A nanobody against a Flavobacterium terrae sorting domain protein

The starting design is a nanobody (VHH) of 116 residues, set against the Por secretion system C-terminal sorting domain-containing protein of Flavobacterium terrae. The target sequence may be just one domain of that protein.

Target: MDTVTFSYNTLSTSQNQIAGLKLYPNPVKEVLHIESNNTSEKSIELFNVLGKSVYKGKTINNSVNLSNVNKGVYVVKITEEEKTVTRKIVIN

Starting design: QVQLQESGGGLVQPGGSLRLSCAASGDFFEALGEGWYRQSPGKQRELVATINLAGSTNHVYSVKGRFTISRENAKNAWYLQMNSLKPEDTGVYYCHARFVEELTSWGQGTQVTVSS

Here is the predicted structure of the unmutated complex.
């Protein structure tokens, strides 16, 4: 049997891949704040329950404006300097 | 990669109950939905039940009223409560999770045998 190779997206350090990550408020109405110990720009993508991407953007002043995204439950994918994590958010 | 581990299978008499559990590990991705599938002898794997990110559930007709899927987010675990079991429910049961970007993960399966 050959050696099993893990992709970098599945490494077991996942809970704190982006140190100090905070998303607020949750639930969110319009503006989601995304902060971490690193001040680097973050890329944000939202997926609905069907797995469709409904928003893609980058943070400005540690935030993204979600006012054009329908109310509902989403998985948000956050990427900072090639580190990627996902979180659940509610827009209401 | 997400790794899924089933438990709770076994041998039970008709009319009995079992509760299957699936535990997820090694994953930093939030799931869009979780589910249970089964494979009876000589048949293809088929869907049994799903629960999505919003908590909405779906059960196939043959198990409605008898089986219930549920999820415990704090434990990264989901369950299949199987009541009023019938011999035709016999098979290998697999837990399943779907993620963003069309990624999925499957458990290795747990045997359920309903026999007198």

All structures and binding outcomes here are computer predictions, not laboratory measurements. Numbering runs sequentially along each chain and follows no antibody scheme.

The nanobody sits across a set of target strands and a neighbouring loop. From CDR1, Glu30 lies against target Val75, Thr86, Arg87 and Lys88, with a backbone hydrogen bond to Thr86, while Leu32 meets target Gly51 and Val75. From CDR2, Leu53 spreads over target Val49, Val73, Tyr74, Val75 and Lys88. In CDR3, Arg98 hydrogen-bonds to the backbone of target Val49, Val100 rests on target Phe47 and Val75, and Glu101 forms a salt bridge with target Lys77. Every change below is made in the binder, on the working design, meaning the best one so far.

1. The first variant is p.Asn52Thr, at a CDR2 residue that only grazes target Val49. Computed binding goes down. The binder settles differently, and Thr52 has no lasting contact with the target. A shorter, branched side chain may suit this loop less well, though so faint a contact explains little.

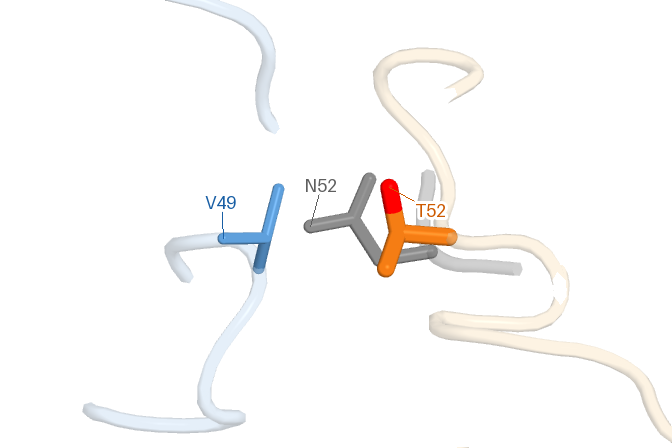
Close-up of p.Asn52Thr beside target Val49, with the old side chain gray, the new one orange and the target's residues blue. Only one of the repeated predictions is pictured each time, with dashes for its possible hydrogen bonds; the text goes by what most predictions agree on, which may be fewer bonds.

2. In p.Asp27Glu + p.Phe28Tyr + p.Glu30Ala + p.Leu32Phe, all the changes fall in CDR1. Asp27 brushes target Ser14 and Phe28 has no regular partner, whereas Glu30 lies along target Val75 and Thr86 to Lys88, and Leu32 meets target Gly51 and Val75. Computed binding goes down sharply, and the model cannot place the binder with confidence. Trimming Glu30 and enlarging Leu32 are both plausible causes, but their effects cannot be separated.

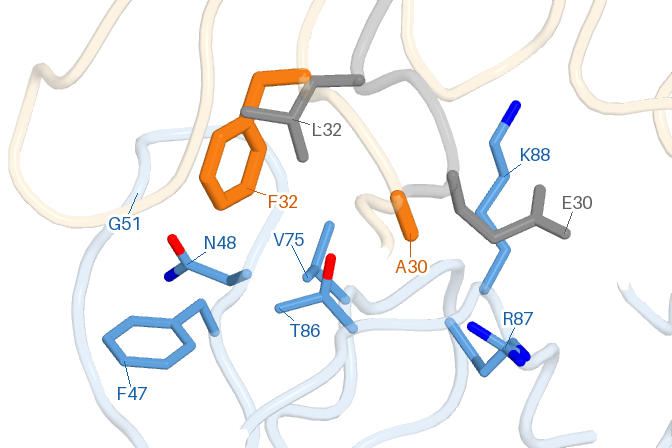
Close-up of p.Glu30Ala and p.Leu32Phe with target Phe47, Gly51, Val75 and Thr86 to Lys88.

3. The change p.Val100Asn replaces the CDR3 valine resting on target Phe47 and Val75. This variant is much less likely to bind, by the model, and no reliable pose emerges. Asparagine is close to valine in size, so the likely trouble is polarity: hydrophobic neighbours offer an amide nothing in return for the water it sheds.

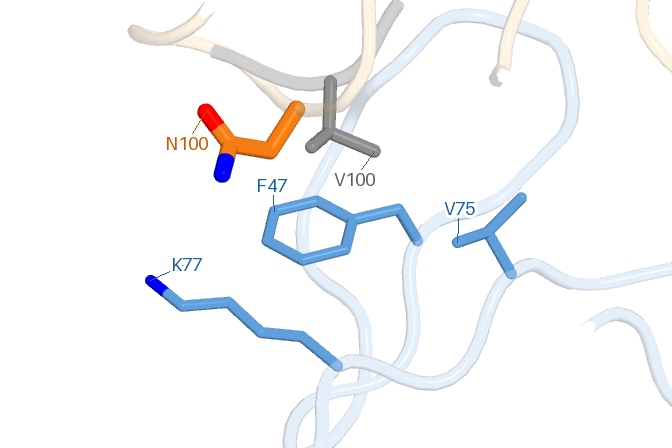
Close-up of p.Val100Asn with target Phe47, Val75 and Lys77.

4. Next, p.Asp27Gly + p.Glu30Ile + p.Asn52Asp + p.Glu101Asp reaches into every CDR. Asp27 and Asn52 skim target Ser14 and Val49 respectively, Glu30 follows the target's Thr86 strand, and Glu101 pairs with target Lys77. Computed binding goes a long way down, leaving the pose uncertain. Isoleucine may fit the strand poorly, or the shorter Asp101 may fall short of the lysine; the variant does not say which, if either.

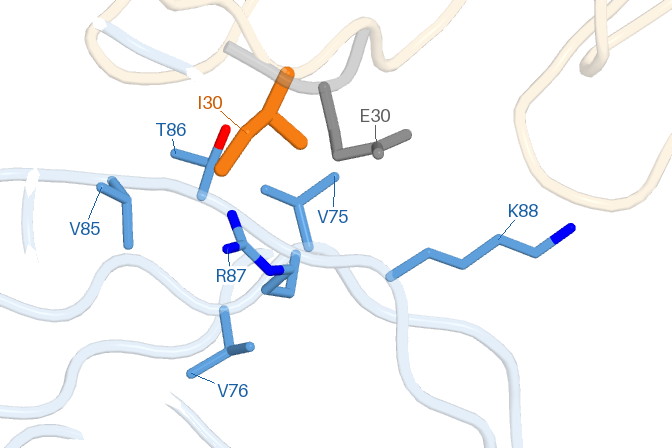
Close-up of p.Glu30Ile near target Val75 and Thr86 to Lys88, with the variant laid onto the earlier design's pose.

5. With p.Ala54Asp, an acid replaces a CDR2 alanine in marginal contact with target Val49 and Val73. Computed binding stays about level. The binder moves and Asp54 makes fuller contact with both valines, a gain perhaps offset by the cost of putting a charge beside them. The working design keeps Ala54.

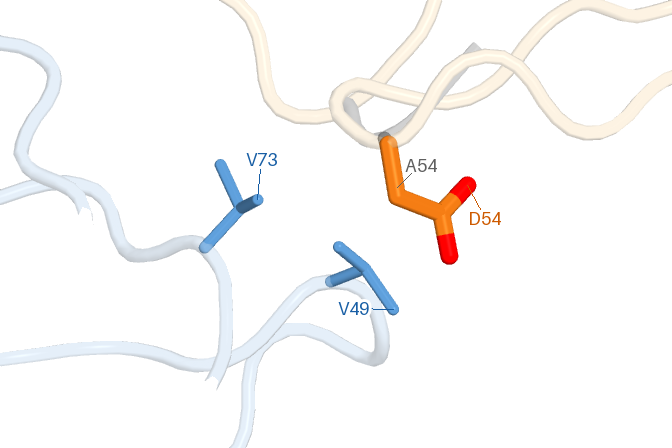
Close-up of p.Ala54Asp with target Val49 and Val73.

6. The change p.Leu53Ala shortens the CDR2 leucine that covers target Val49, Val73, Tyr74, Val75 and Lys88. Computed binding goes up, and this becomes the working design. The binder repositions, and Ala53 makes a backbone hydrogen bond to target Lys88. Leucine, for all its contacts, may have held the loop away from a better seat.

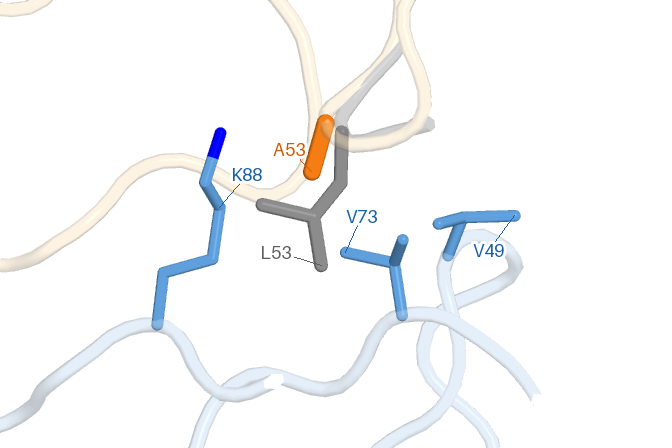
Close-up of p.Leu53Ala with target Val49, Val73 and Lys88, with the old binder laid onto the new pose.

7. In p.Leu32Pro, the residue replaced is the CDR1 leucine against target Gly51 and Val75. By the model, the variant is far less likely to bind, and it finds no dependable placement. Proline lacks leucine's reach, removes a backbone NH and restricts the chain, so it probably disturbs both the contact and the loop's shape.

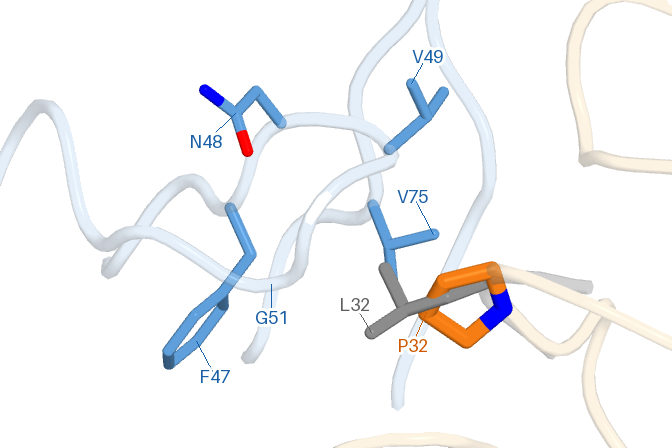
Close-up of p.Leu32Pro near target Phe47, Val49, Gly51 and Val75, with the variant laid onto the earlier design's pose.

8. The variant p.Glu30Met alters only the glutamate lying along target Val75, Thr86, Arg87 and Lys88. Computed binding goes down steeply. In the altered pose, Met30 retains just Lys88, and the backbone hydrogen bonds from binder positions 30 and 53 are both gone. Methionine has similar length but no charge, which suggests that an acid helps position CDR1 beside the target's basic Arg87 and Lys88.

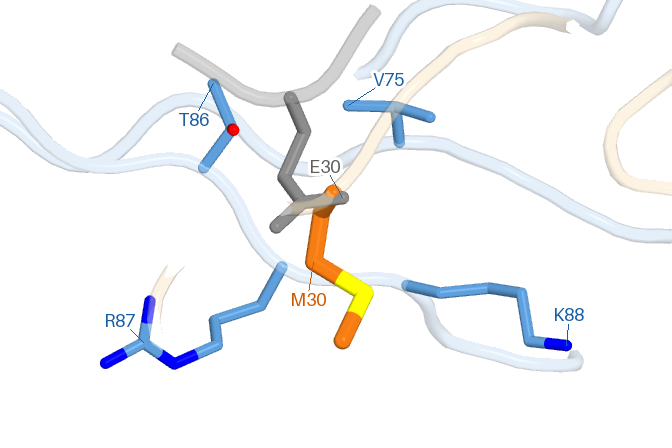
Close-up of p.Glu30Met with target Val75, Thr86, Arg87 and Lys88.

9. The combination p.Asp27Glu + p.Phe29Met + p.Glu30Ile + p.Asn52Gln comes next. Asp27 now has no regular partner, Phe29 grazes target Thr86, Glu30 runs along that same strand, and Asn52 leans on target Val49. The variant is much less likely to bind, by the model, with no trustworthy pose to inspect. Losing the acid at position 30 would fit the methionine result, although the other changes may contribute.

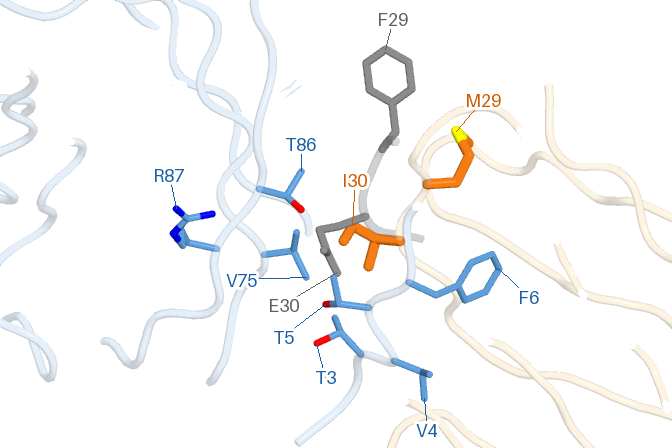
Close-up of p.Glu30Ile and p.Phe29Met with target Thr3 to Phe6, Val75, Thr86 and Arg87.

10. The change p.Leu32Ile swaps the leucine touching target Gly51 and Val75 for its isomer. Computed binding goes down. Ile32 keeps Val75 but trades Gly51 for target Val49, and as the binder moves, its Ala53 loses the hydrogen bond to target Lys88. Since hydrophobicity hardly differs, the likely issue is shape, with isoleucine branching nearer the backbone.

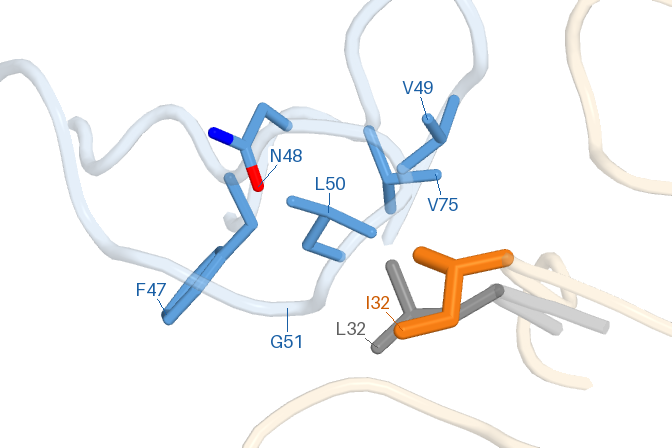
Close-up of p.Leu32Ile with target Phe47 to Gly51 and Val75.

11. In p.Phe28Tyr + p.Asn52Tyr + p.Ala53Trp + p.Ala54Leu, every side chain grows. Phe28 brushes target Thr86, Asn52 meets target Val49, Ala53 hydrogen-bonds through the backbone to target Lys88, and Ala54 touches target Val73. Computed binding goes down heavily, and the model settles on no convincing arrangement. So much added bulk probably crowds CDR2 against the target, though no single change can be blamed.

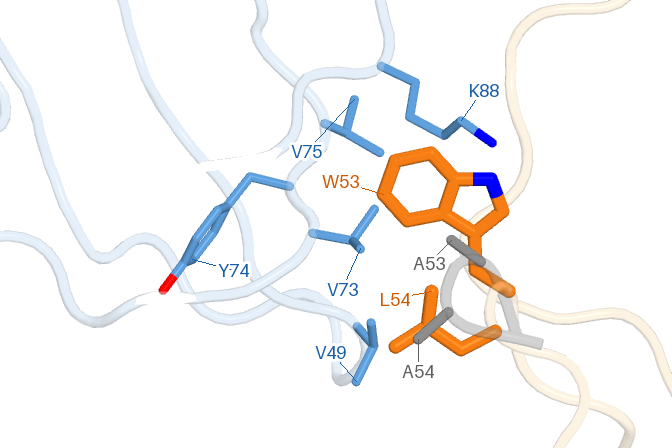
Close-up of p.Ala53Trp and p.Ala54Leu with target Val49, Val73 to Val75 and Lys88.

12. With p.Ala31Phe, a ring replaces a CDR1 alanine that just reaches target Val75. Computed binding is essentially unchanged. Phe31 still only skims that valine, while a shift of the binder takes its Glu30 off target Lys88 and its Leu32 off target Gly51. The ring seems to find no pocket, and the change is not kept.

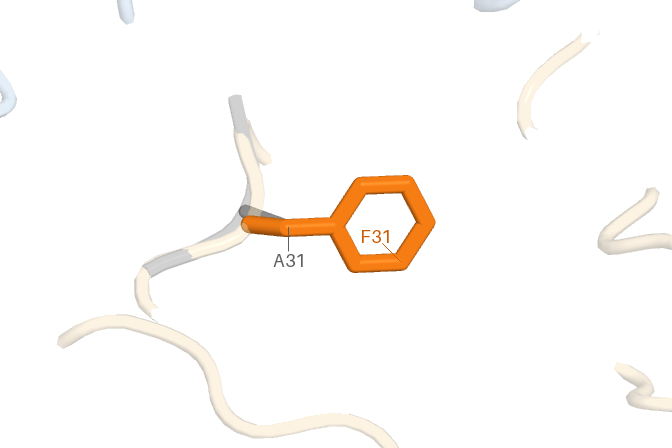
Close-up of p.Ala31Phe, with no target residue near enough to be drawn.

13. The change p.Phe29Glu puts an acid where a CDR1 phenylalanine lightly touches target Thr86. The variant is more likely to bind, by the model, and becomes the working design, now carrying Glu29 and Ala53. The pose adjusts, but Glu29 only brushes target Gln15 and Thr86, so its contacts do not explain the gain. Extra negative charge near the target's basic strand is one possibility.

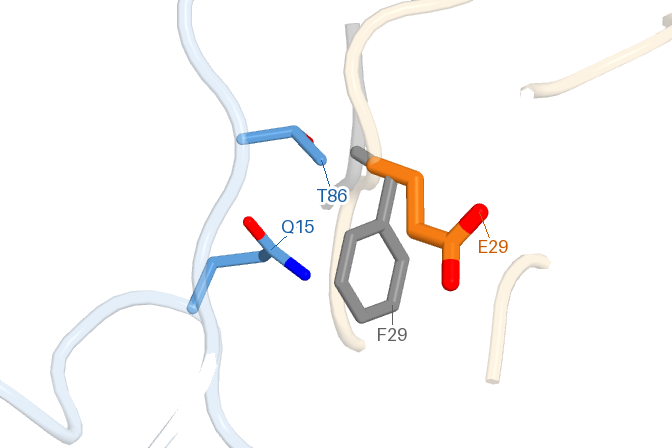
Close-up of p.Phe29Glu with target Gln15 and Thr86, with the old binder laid onto the new pose.

14. Here p.Ala54Asp is made in the new background, where Ala54 rests against target Val73. Computed binding goes down. As before, the binder moves and Asp54 contacts target Val49 and Val73. The same contacts accompanied a neutral result in variant 5, so the effect of this aspartate appears to depend on the surrounding sequence.

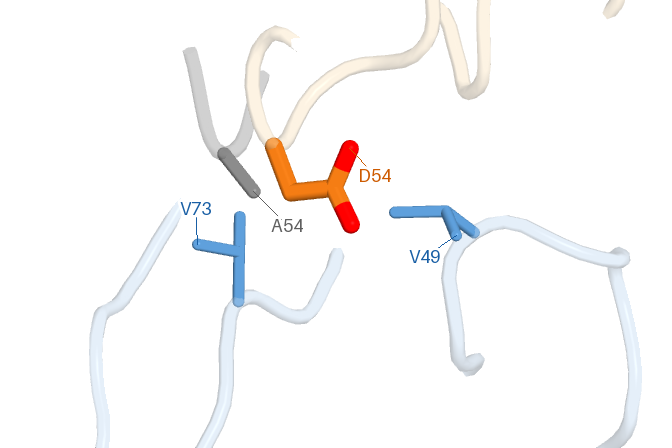
Close-up of p.Ala54Asp in this background, with target Val49 and Val73.

15. The variant p.Val100Ala cuts back the side chain lying on target Phe47 and Val75. Computed binding goes down by a wide margin, and the binder's position becomes uncertain. Alanine is nonpolar but presumably too small to cover the patch. Together with the asparagine result, this suggests that the site needs both hydrophobicity and enough volume.

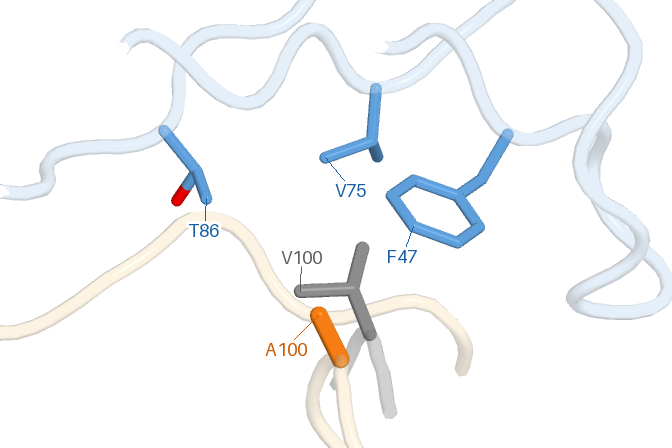
Close-up of p.Val100Ala with target Phe47, Val75 and Thr86.

16. In p.Ala53Ile + p.Ala54Asp + p.Glu102Gly + p.Leu103Arg, CDR2 and CDR3 change together. Ala53 by now only grazes target Val49, Val73 and Lys88, Ala54 touches target Val73, and Glu102 and Leu103 have no lasting target contact. Computed binding goes up, and the whole set enters the working design. Ile53 lies against target Val73 and Lys88, and Asp54 against target Val49 and Val73, while Gly102 and Arg103 remain out of contact. The binder's Glu101 gains target Phe47, and its Arg71 no longer sits near the like charge of target Lys88. Closer packing and less repulsion could both help, but the credit belongs to the set.

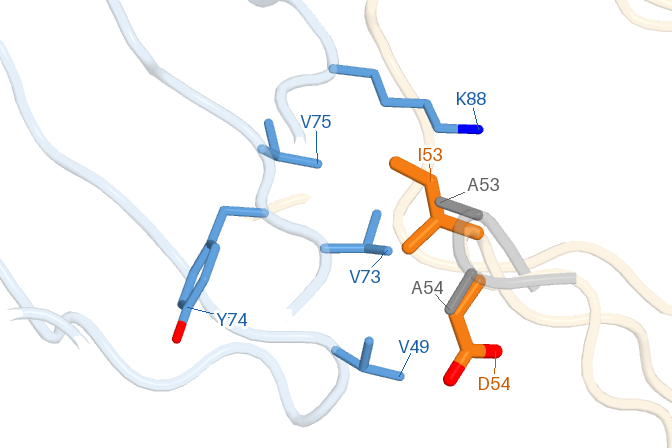
Close-up of p.Ala53Ile and p.Ala54Asp with target Val49, Val73 to Val75 and Lys88.

17. The change p.Asp27Asn neutralizes a CDR1 residue with no consistent target partner. The variant is about as likely to bind as before, by the model. Asn27 does come to rest on target Ser14, but this peripheral contact seems to add little, and Asp27 stays.

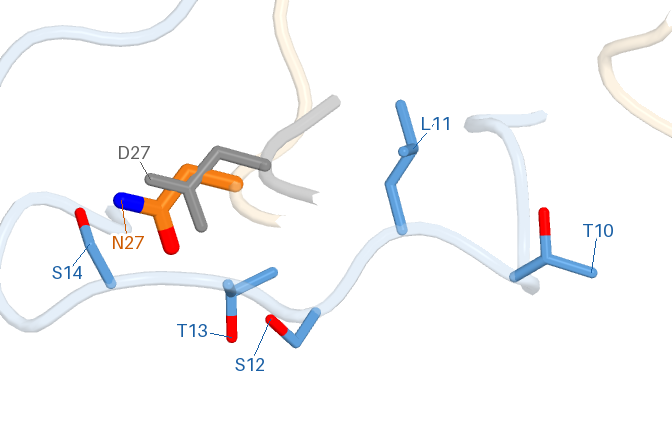
Close-up of p.Asp27Asn with target Thr10 to Ser14.

18. The variant p.Phe28Leu + p.Leu32Phe + p.Ile53Leu + p.Arg98Lys makes a conservative exchange at each site. Phe28 skims target Thr86 and Arg87, Leu32 meets target Val75, Ile53 sits on target Val73 and Lys88, and Arg98 hydrogen-bonds to the target's Val49 backbone. Computed binding goes sharply down. Phe32 and Leu53 touch more of the target in the new pose, but Leu28 and Lys98 make no lasting contact. The binder's Glu101 loses its packing against target Phe47 and Lys77, and its Arg71 returns near target Lys88. The lost hydrogen bond and the displacement may outweigh the added contact, though the changes cannot be judged individually.

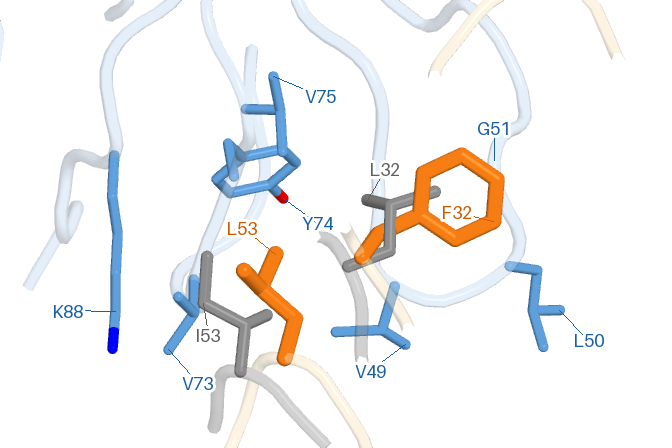
Close-up of p.Ile53Leu and p.Leu32Phe with target Val49 to Gly51, Val73 to Val75 and Lys88.

19. With p.Ile53Asp, an acid replaces the isoleucine against target Val73 and Lys88. By the model, this variant is far less likely to bind. The binder slips, Asp53 only brushes target Val49, Val73, Val75 and Lys88, and binder Arg71 again approaches that lysine. No salt bridge forms, so the charge probably goes uncompensated on a largely hydrophobic patch.

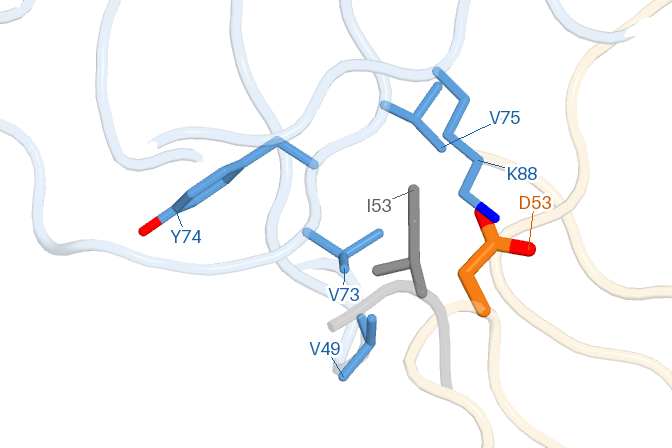
Close-up of p.Ile53Asp with target Val49, Val73 to Val75 and Lys88.

The best design overall is variant 16, which differs from the start by p.Phe29Glu + p.Leu53Ile + p.Ala54Asp + p.Glu102Gly + p.Leu103Arg. Its computed binding is far above that of the starting design, and its interface is predicted with confidence.

Final design: QVQLQESGGGLVQPGGSLRLSCAASGDFEEALGEGWYRQSPGKQRELVATINIDGSTNHVYSVKGRFTISRENAKNAWYLQMNSLKPEDTGVYYCHARFVEGRTSWGQGTQVTVSS

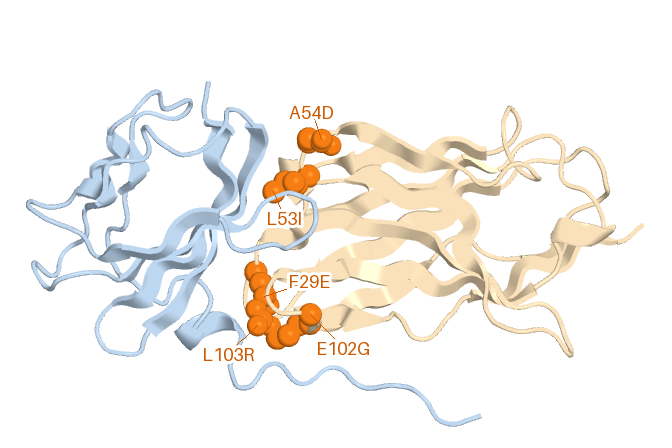
The whole final complex, with the target pale blue, the binder pale orange and the side chains that differ from the start as orange spheres.

The predictions favor a binder that covers the target's hydrophobic Phe47, Val49, Val73 and Val75 with closely fitted side chains and meets the basic residues beside them with acids. Binder position 100 needs a nonpolar side chain with valine's bulk, and position 32 does better with leucine than with isoleucine or proline. Position 30 favors glutamate along target Thr86 to Lys88, and glutamate also suits position 29. Position 53 favors a compact nonpolar residue, either alanine or, with its accompanying changes, isoleucine. Asparagine is preferred to threonine at 52, while Asp54 appears in an improved design only alongside other changes.

The hydrogen bond from binder Arg98 to target Val49 and the salt bridge from binder Glu101 to target Lys77 persist in the best design, although neither residue is tested alone and Glu101 also lies near the like charge of target Glu45. The predictions argue against an amide or a smaller residue at 100, an acid at 53, loss of the acid at 30 and, less certainly, heavy bulk across CDR2 or binder Arg71 close to target Lys88. On this surface, touching more residues does not by itself raise computed binding.